The patch this antibody Fv covered, on an RNA-binding protein from Chitinophagaceae, was mostly strands and the loops beside them. Aromatic side chains sat there among asparagines and an arginine, offering both greasy surface and polar partners. All structures and outcomes here were computed rather than measured, so every effect on binding is a prediction.

The target: MNIKVSNLNRLTTVQHLLNLFVPFGVVQSVKIVKKDITGRSQGTGYVKMDRFSGNSAINGLNYFRFMNFYIEVSEAPM

The starting Fv: VH: QVQLVQSGAEVRKPGASVKVSCKASGDTFTDYDISWVRQAPGQGLEWMGSIYPAASNTAYAQKFQGRVTITADESTSTAYMELSSLRSEDTAIYYCARRPFDSHALDSWGKGTLVTVSS VL: DIQMTQSPSTLSASIGDRVTITCRASEGNPYHLAWYQQKPGKAPKLLIYKGNTLQSGAPSRFSGSGSGTDFTLTISSLQPDDFATYYCQQDYKMPETFGGGTKLEIK

Predicted complex (target, then binder):
């Protein structure tokens, strides 16, 4: 399962995102997409997990306050 | 220590708008978010929303979505909350409060701004 | 939304008593729970954050405990300055929510 994380603080690193997801299960991969210069406030990341752990993470982390931002966590298309 | 100085009391009629200011002094504005919390007479505390000024990142309680706008001006270290389409149940004290970066508590509060909505 | 249920809503106690106020979260395991004290006509004041960490300048007779969904604020020996209303708050998920409050009164 691929998981999209939106509204990340720009200070969020791959390690921060990994540490956030590890309590929910084995993290297969973590990626942070660099935002272009047209947007000021939003960072995007992707996390791969098995479907059970991924669903648990989405339920636990959607609207979670992370580094002063309320993140959005959902299953990514594709 | 940061002090949060709020604008004075306001009286409005139903259907009007109100804008309350919250000036941070004593520190930089860049390492805090500012939350707005209201308290109706004899009632508890209700979170309305917040802004992280350095990134202009806002969050709003769904109850107020579409009626509240929270903004900040870094050059004056001032946050603003504007509430539109006022009703009598919006009569309350409106507090601003700060939360330091990567913190989990509102550690400084303004003294509150009374907004009275009466016909 | 995470509902924060405080009990009791009103508590009558005498100076010197040990008092306990409870807060229950409706979901999850919010580890970011704060306790605030509010006196009439004043803004709330932070007492406890992260569930159990005493704010600088708060009296040591205040303590917080709990985990999961159940949290407590304890005053070990009640003083005259402690008669106020107490609120718990979660900032774990949006929207942030407060408990309904506990008014602590002189018996």
């Amino acid at each position: 399962m691929n998981i999209k994380v939106s509204n990340l603080n720009r200070l969020t690193t791959v390690q921060h995102l990994l540490n956030l997801f590890v309590p929910f299960g084995v993290v297969q991969s973590v990626k942070i997409v660099k935002k272009d210069i047209t947007g000021r406030s939003q960072g995007t990341g992707y996390v791969k997990m098995d479907r059970f752990s991924g669903n648990s993470a989405i339920n636990g982390l959607n609207y979670f306050r992370f580094m002063n931002f309320y993140i959005e966590v959902s299953e990514a298309p594709m | 220590q940061v002090q949060l100085v709020q604008s004075g009391a306001e009286v409005r009629k139903p259907g009007a708008s109100v804008k309350v200011s919250c000036k941070a002094s004593g520190d930089t504005f860049t390492d805090y978010d500012i939350s707005w919390v209201r308290q109706a007479p004899g009632q508890g505390l209700e979170w309305m929303g917040s802004i992280y000024p350095a990134a202009s990142n806002t969050a709003y309680a769904q109850k107020f979505q579409g009626r509240v706008t929270i903004t900040a001006d870094e050059s004056t270290s001032t946050a603003y909350m504007e509430l539109s389409s006022l009703r009598s149940e919006d009569t309350a004290i409106y507090y601003c409060a700060r939360r330091p970066f990567d913190s989990h508590a509102l550690d400084s509060w303004g003294k509150g701004t009374l907004v009275t909505v009466s016909s | 939304d995470i509902q924060m249920t405080q009990s009791p809503s009103t508590l009558s106690a005498s100076i010197g008593d040990r008092v306990t106020i409870t807060c229950r979260a409706s979901e999850g395991n919010p580890y970011h729970l704060a306790w605030y004290q509010q006196k009439p006509g004043k803004a709330p004041k932070l007492l406890i954050y992260k569930g159990n960490t005493l704010q600088s300048g708060a009296p040591s007779r205040f303590s917080g405990s709990g985990s999961g969904t159940d949290f407590t604020l304890t005053i070990s020996s009640l003083q005259p300055d402690d008669f106020a209303t107490y609120y718990c708050q979660q900032d774990y998920k949006m929207p942030e929510t407060f408990g309904g409050g506990t008014k602590l009164e002189i018996k």

Numbering runs sequentially along each chain, without an antibody scheme. Binder residues are marked VH or VL, and unmarked residues belong to the target. Each round was built on the incumbent, the best design up to that point.

The first round combined VH Ala59→Val with VL Glu96→Ile, and the variant was predicted to perform far worse against the target than the starting design. Both original residues had rested against Tyr70, and the glutamate, in CDR-L3, had also hydrogen-bonded to it. Isoleucine cannot make that side-chain bond, and valine may have crowded the ring. With no reliable pose for the variant, both explanations remained guesses.

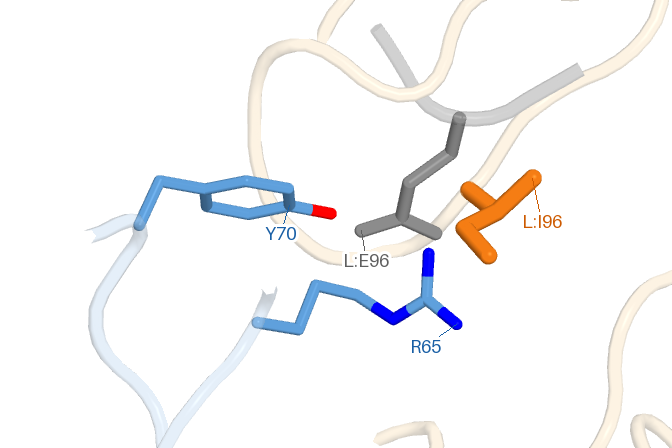
VL Glu96→Ile near Arg65 and Tyr70, with the old side chain gray, the new one orange and target residues blue. Throughout, dashed lines are the polar contacts of just the one model drawn; the text goes by what most predictions agree on, which may be fewer bonds.

Next came VH Asn57→Thr with VL Asp91→Gly, which honestly looked like a step backward in the prediction. The asparagine, in CDR-H2, had hydrogen-bonded to Asn7 and leaned on Phe69, while the aspartate had formed a salt bridge with Arg65. The variant could not be placed with confidence, but threonine has less reach and glycine has no charge to offer an arginine.

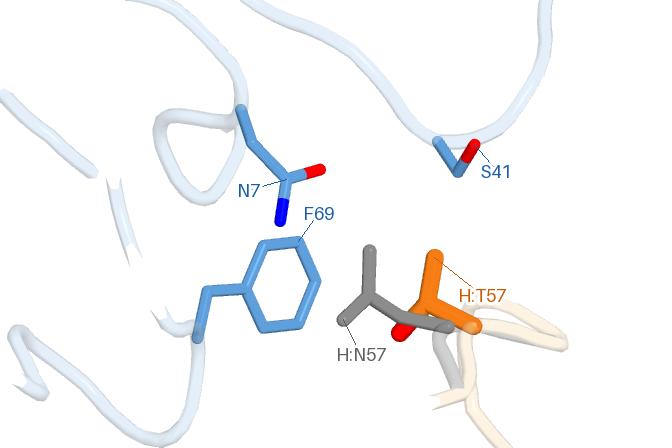
VH Asn57→Thr near Asn7 and Phe69, with the variant laid onto the earlier pose.

Round three put VH Arg99→Lys and VH Asp102→Ser into CDR-H3, giving a weaker predicted binder. VH Arg99 had lain against Arg65 despite their shared positive charge, and lysine kept that charge nearby without the packing. The aspartate's backbone had bonded to Asn68, whereas the serine found no lasting contact. The whole pose also shifted, making a local cause hard to identify.

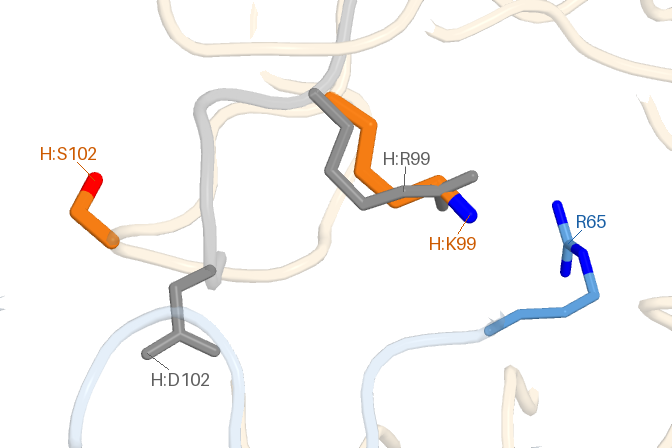
VH Arg99→Lys and VH Asp102→Ser with Arg65, the old binder laid onto the new pose.

With VL Tyr92→Thr and VL Lys93→Tyr, the Fv was predicted to perform better than the incumbent. Threonine preserved both the packing on Phe64 and the backbone-to-backbone hydrogen bond with Arg65, so a ring seemed unnecessary there. The lysine had bonded to the Asn59 backbone and touched Tyr63. Its replacement bonded to the backbone of the helical Gly60 and settled against Gly60 and Phe64, plausibly a good home for a flat ring with a polar tip.

Farther away, VH Asp102 gained a salt bridge with Arg65 and hydrogen bonds to Arg65 and Met67, while VH Asp33, VH Trp47 and VH Phe101 lost contacts with Asn68, Tyr70 and Met67, respectively. Both changes were carried forward, with no way to divide the credit.

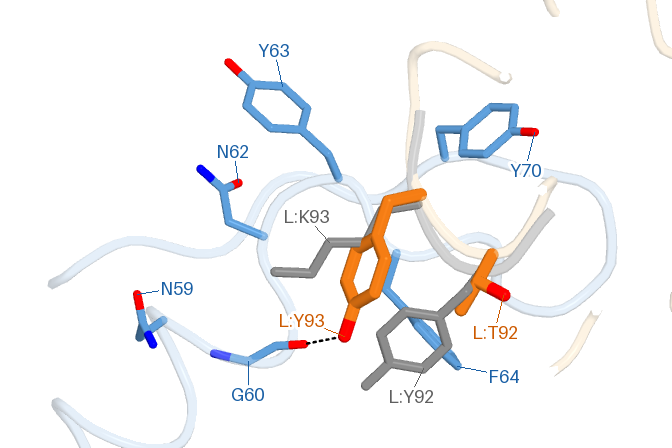
VL Tyr92→Thr and VL Lys93→Tyr beside Asn59, Gly60, Tyr63 and Phe64.

VH Tyr52→Val, tried alone in CDR-H2, looked like a wash in the model. Tyrosine had covered Asn68 and Phe69, but valine reached only Phe69, and VH Asp102 lost its bond to the Met67 backbone. Apparently a small hydrophobic residue could do most of the job. The incumbent kept its tyrosine.

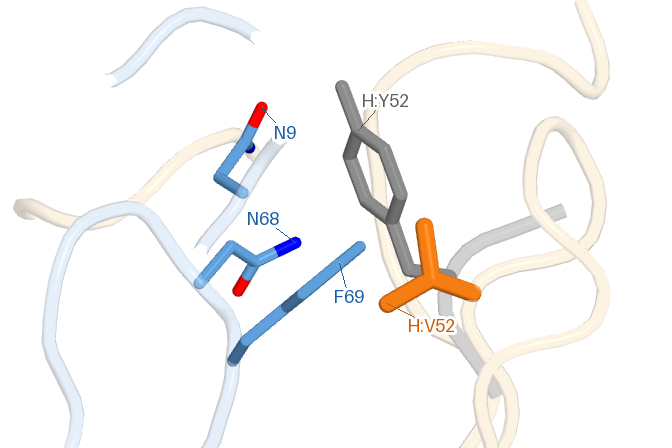
VH Tyr52→Val near Asn68 and Phe69.

Round six made VH Tyr52→Phe and VL Thr92→Leu, and the result was the weaker binder by prediction. Phenylalanine held Phe69 and let go of Asn68, much as valine had done at no clear cost. Leucine kept the threonine's contacts with Phe64 and Arg65. The more telling difference may have been at VH Asp102, which lost its salt bridge and backbone bond to Arg65, along with its bond to Met67.

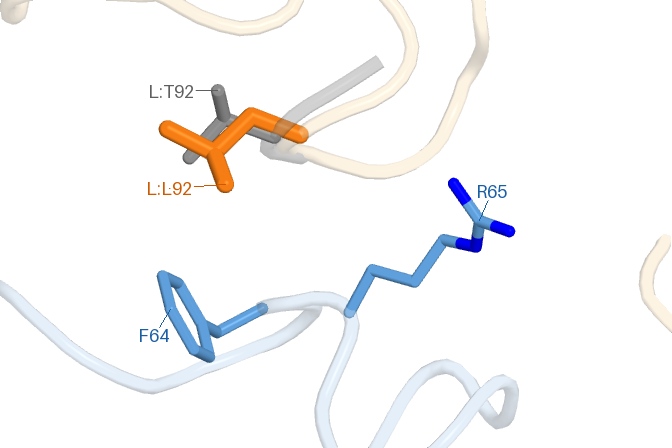
VL Thr92→Leu next to Phe64 and Arg65.

Pairing VH Tyr52→Phe with VH Arg99→Gln gave a variant expected to perform far worse than the incumbent. Phenylalanine again touched only Phe69. Glutamine still packed against Arg65 and removed the like-charge pairing, which sounds helpful, yet VH Asp102 lost the same interactions as in the previous round. VH Asp33 picked up Arg65 and Asn68, and VH Phe101 returned to Met67, evidently without making up the difference.

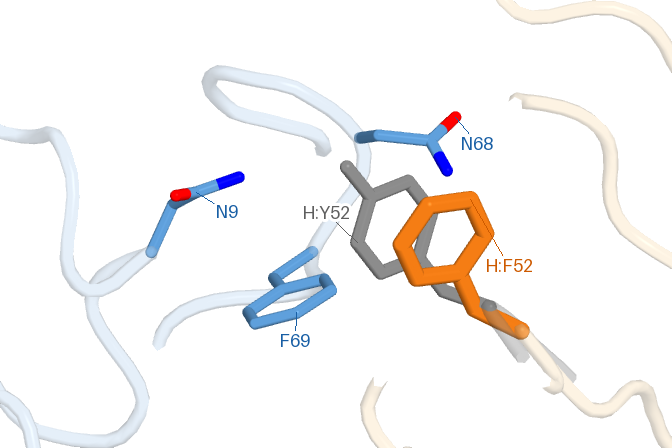
VH Tyr52→Phe beside Asn68 and Phe69.

VH Asp102→Glu together with VL Glu96→Ser looked like a big step backward in the prediction, and no trustworthy pose emerged. The aspartate had been fitted closely among Arg65, Met67 and Asn68, where an extra methylene could have misplaced the charge. Serine, though polar, may have been too short to take over the glutamate's hydrogen bond and packing with Tyr70.

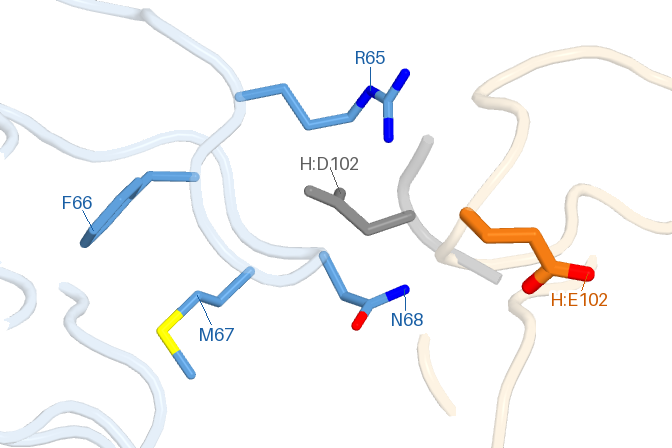
VH Asp102→Glu near Arg65, Met67 and Asn68, with the variant laid onto the earlier pose.

The ninth variant carried VH Asp31→Leu and VH Ala59→Phe, and it was modelled as much the weaker binder. In CDR-H1, the aspartate had only grazed Asn68, and leucine made no consistent contact. Phenylalanine extended the alanine's contact with Tyr70 to include Asn7 and Phe69. Touching more of the target did not rescue the pair, and the contacts did not explain the loss.

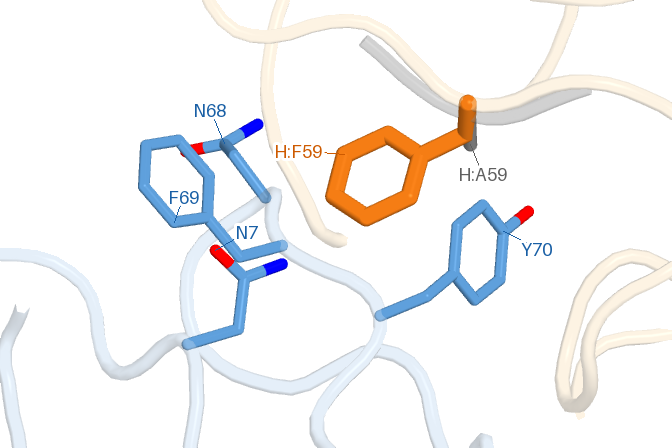
VH Ala59→Phe among Asn7, Phe69 and Tyr70.

VL Tyr31→Phe with VL Glu96→Tyr was predicted to perform far worse than the incumbent. The first change took the hydroxyl off a CDR-L1 ring that had rested on Phe64, and the second put a bulky neutral ring where the acid had met Tyr70. There was no dependable pose to inspect. Still, greasy, small and aromatic replacements for VL Glu96 had now all appeared in heavy losses, hinting that its carboxylate mattered.

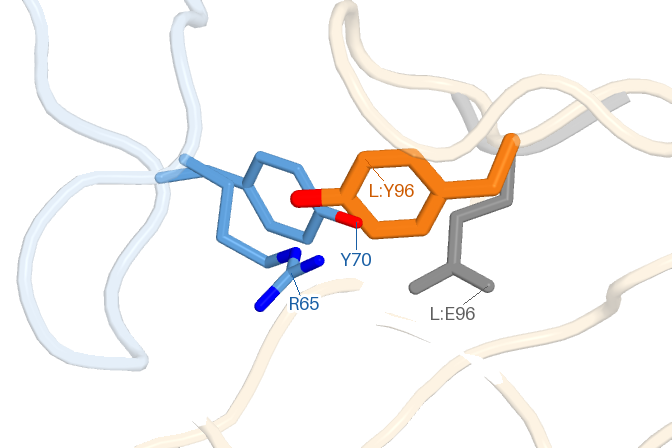
VL Glu96→Tyr near Arg65 and Tyr70, with the variant laid onto the earlier pose.

Round eleven tried VH Tyr52→Trp and VL Met94→Arg, which looked like an improvement in the model. Tryptophan kept Asn68 and Phe69 and stretched to Tyr70 as well. Arginine preserved the methionine's backbone bond with Tyr63 and its packing on Tyr63 and Tyr70, then added a salt bridge to Glu72. Its long stem and charged tip seemed well matched to aromatic rings with an acid beyond them. Although VH Asp102 lost its bond to Met67 and VL Asp91 its backbone bond to Arg65, the pair joined the incumbent, neither having been tested alone.

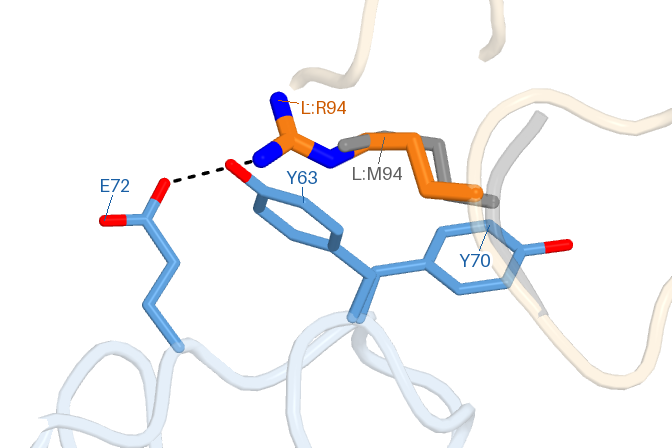
VL Met94→Arg with Tyr63, Tyr70 and Glu72.

Making VH Asn57→Ser and VL Asp91→Ser in that background produced a far weaker predicted binder, with no convincing pose. The asparagine had still been holding Asn7 and Phe69, and the aspartate had been pairing with Arg65 while its backbone bonded to Tyr70. As in round two, a shorter side chain and a missing charge came together, and either could have been responsible.

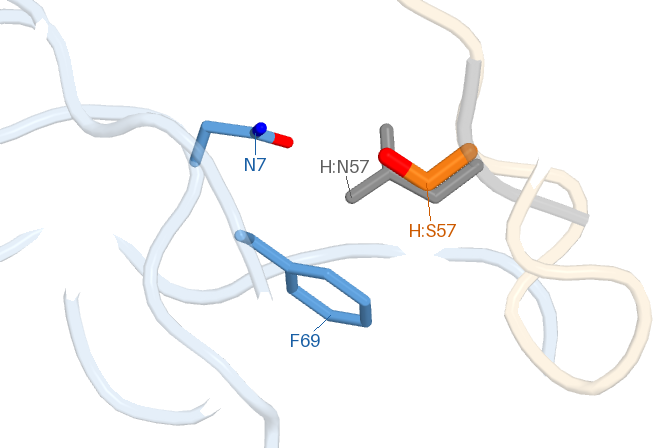
VH Asn57→Ser near Asn7 and Phe69, with the variant laid onto the earlier pose.

On its own, VH Ser103→Gly was predicted to perform better than the incumbent. The serine had by then been only brushing Arg65, and glycine made no stable contact, so the benefit was presumably indirect. Glycine allows backbone angles that other residues resist, which may have let CDR-H3 settle more comfortably. VH Trp52 also gained a hydrogen bond to Asn68. The change was kept.

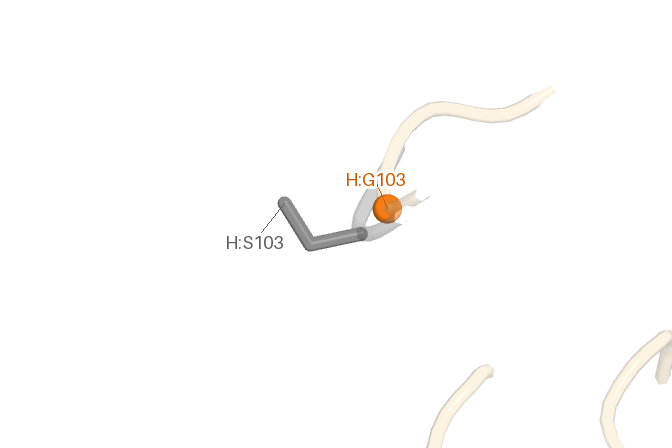
VH Ser103→Gly, with no target residue close enough to be drawn.

The combination of VH Arg99→Ser and VL Tyr93→Arg honestly looked like a large predicted setback. Serine traded the packing against Arg65 for a hydrogen bond. The new arginine bonded to the backbones of Asn59, Gly60 and Asn62 and lay against Gly60 and Tyr63, but abandoned Phe64. Meanwhile VH Asp102 lost its Arg65 salt bridge, and both it and VH Trp52 lost hydrogen bonds to Asn68. Those losses may have outweighed the new bonds.

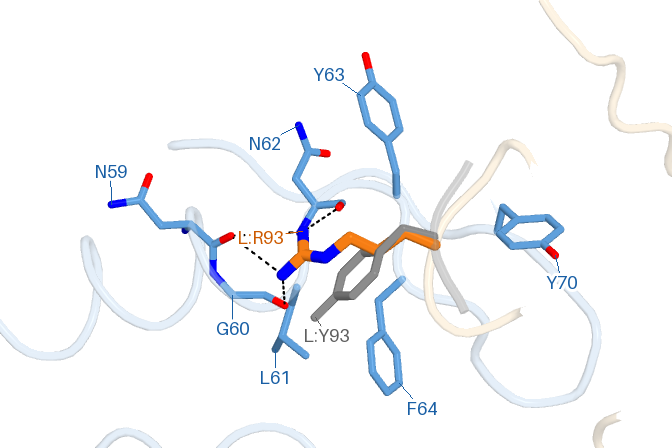
VL Tyr93→Arg among Asn59, Gly60, Asn62, Tyr63 and Phe64.

Round fifteen introduced VH Asn57→Ser and VH Asp102→Thr, yielding a much weaker binder in the computation. Serine scarcely reached Asn7 and left Phe69, while threonine held none of the aspartate's contacts with Arg65, Met67 and Asn68. VH Phe101 came to rest on Asn68, but VH Trp52 lost its bond there and VH Ala59 slipped off Tyr70. The heavy chain's grip appeared to loosen broadly.

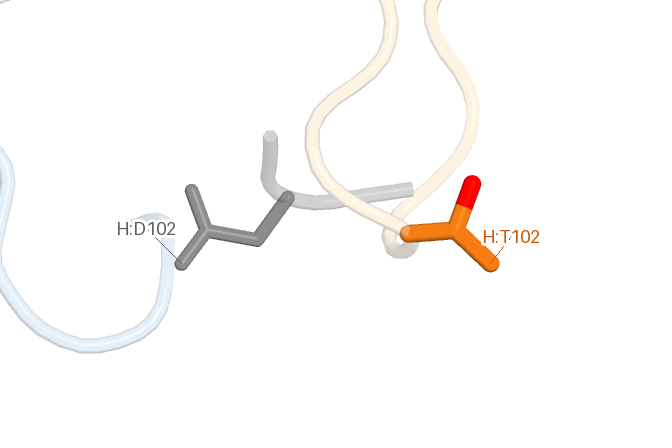
VH Asp102→Thr with the old binder laid onto the new pose and no target residue near enough to draw.

VH Ala59→Asp with VL Tyr31→Phe was expected to perform far worse than the incumbent. The aspartate left the alanine's spot on Tyr70 for a salt bridge with Arg10. The phenylalanine lay against Tyr63, Tyr70 and Glu72, whereas the tyrosine had only skimmed Phe64. These contacts belonged to a different pose, so they probably reflected a displaced Fv rather than additions to the existing interface.

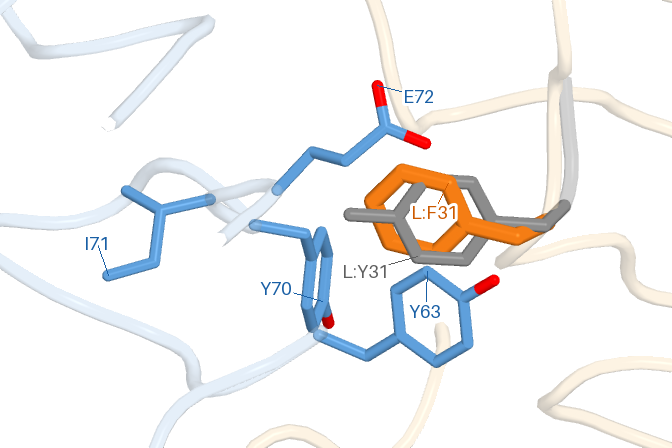
VL Tyr31→Phe near Tyr63, Tyr70 and Glu72, with the old binder laid onto the new pose.

The best design overall was the one from round thirteen, carrying VH Tyr52→Trp, VH Ser103→Gly, VL Tyr92→Thr, VL Lys93→Tyr and VL Met94→Arg. It was predicted to be far better than the start, with a confidently modelled interface.

Its sequence: VH: QVQLVQSGAEVRKPGASVKVSCKASGDTFTDYDISWVRQAPGQGLEWMGSIWPAASNTAYAQKFQGRVTITADESTSTAYMELSSLRSEDTAIYYCARRPFDGHALDSWGKGTLVTVSS VL: DIQMTQSPSTLSASIGDRVTITCRASEGNPYHLAWYQQKPGKAPKLLIYKGNTLQSGAPSRFSGSGSGTDFTLTISSLQPDDFATYYCQQDTYRPETFGGGTKLEIK

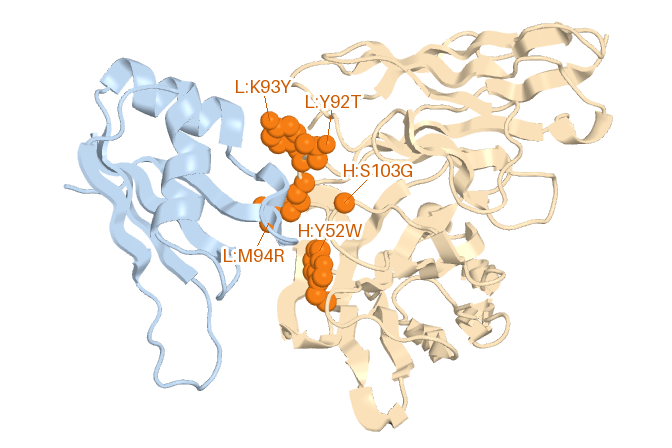
The whole final complex, with the target pale blue, the binder pale orange and side chains that differ from the start as orange spheres.

The predictions favored a binder that surrounded Arg65 with acids: VH Asp33, VH Asp102, VL Asp91 and VL Glu96 all formed salt bridges with it in the final model. Along the neighboring strand they favored a CDR-L3 that made backbone bonds to Tyr63 and Arg65, with compact VL Thr92 and aromatic VL Tyr93 on Phe64, and long, positive VL Arg94 reaching Glu72. Around Asn68, Phe69 and Tyr70, the preferred set was VH Trp52, a broad ring able to donate a hydrogen bond, beside little VH Ala59 and the amide of VH Asn57, which also held Asn7. Just off the surface, VH Gly103 did better than serine.

The predictions argued against replacing VH Asp102, VL Asp91 or VL Glu96, shortening VH Asn57, enlarging VH Ala59, or swapping out VH Arg99 merely because its charge looked awkward. Those warnings all came from paired changes, so none convicted a single residue. Across the rounds, new contacts tended to pay off when the pose and the acidic hold on Arg65 survived.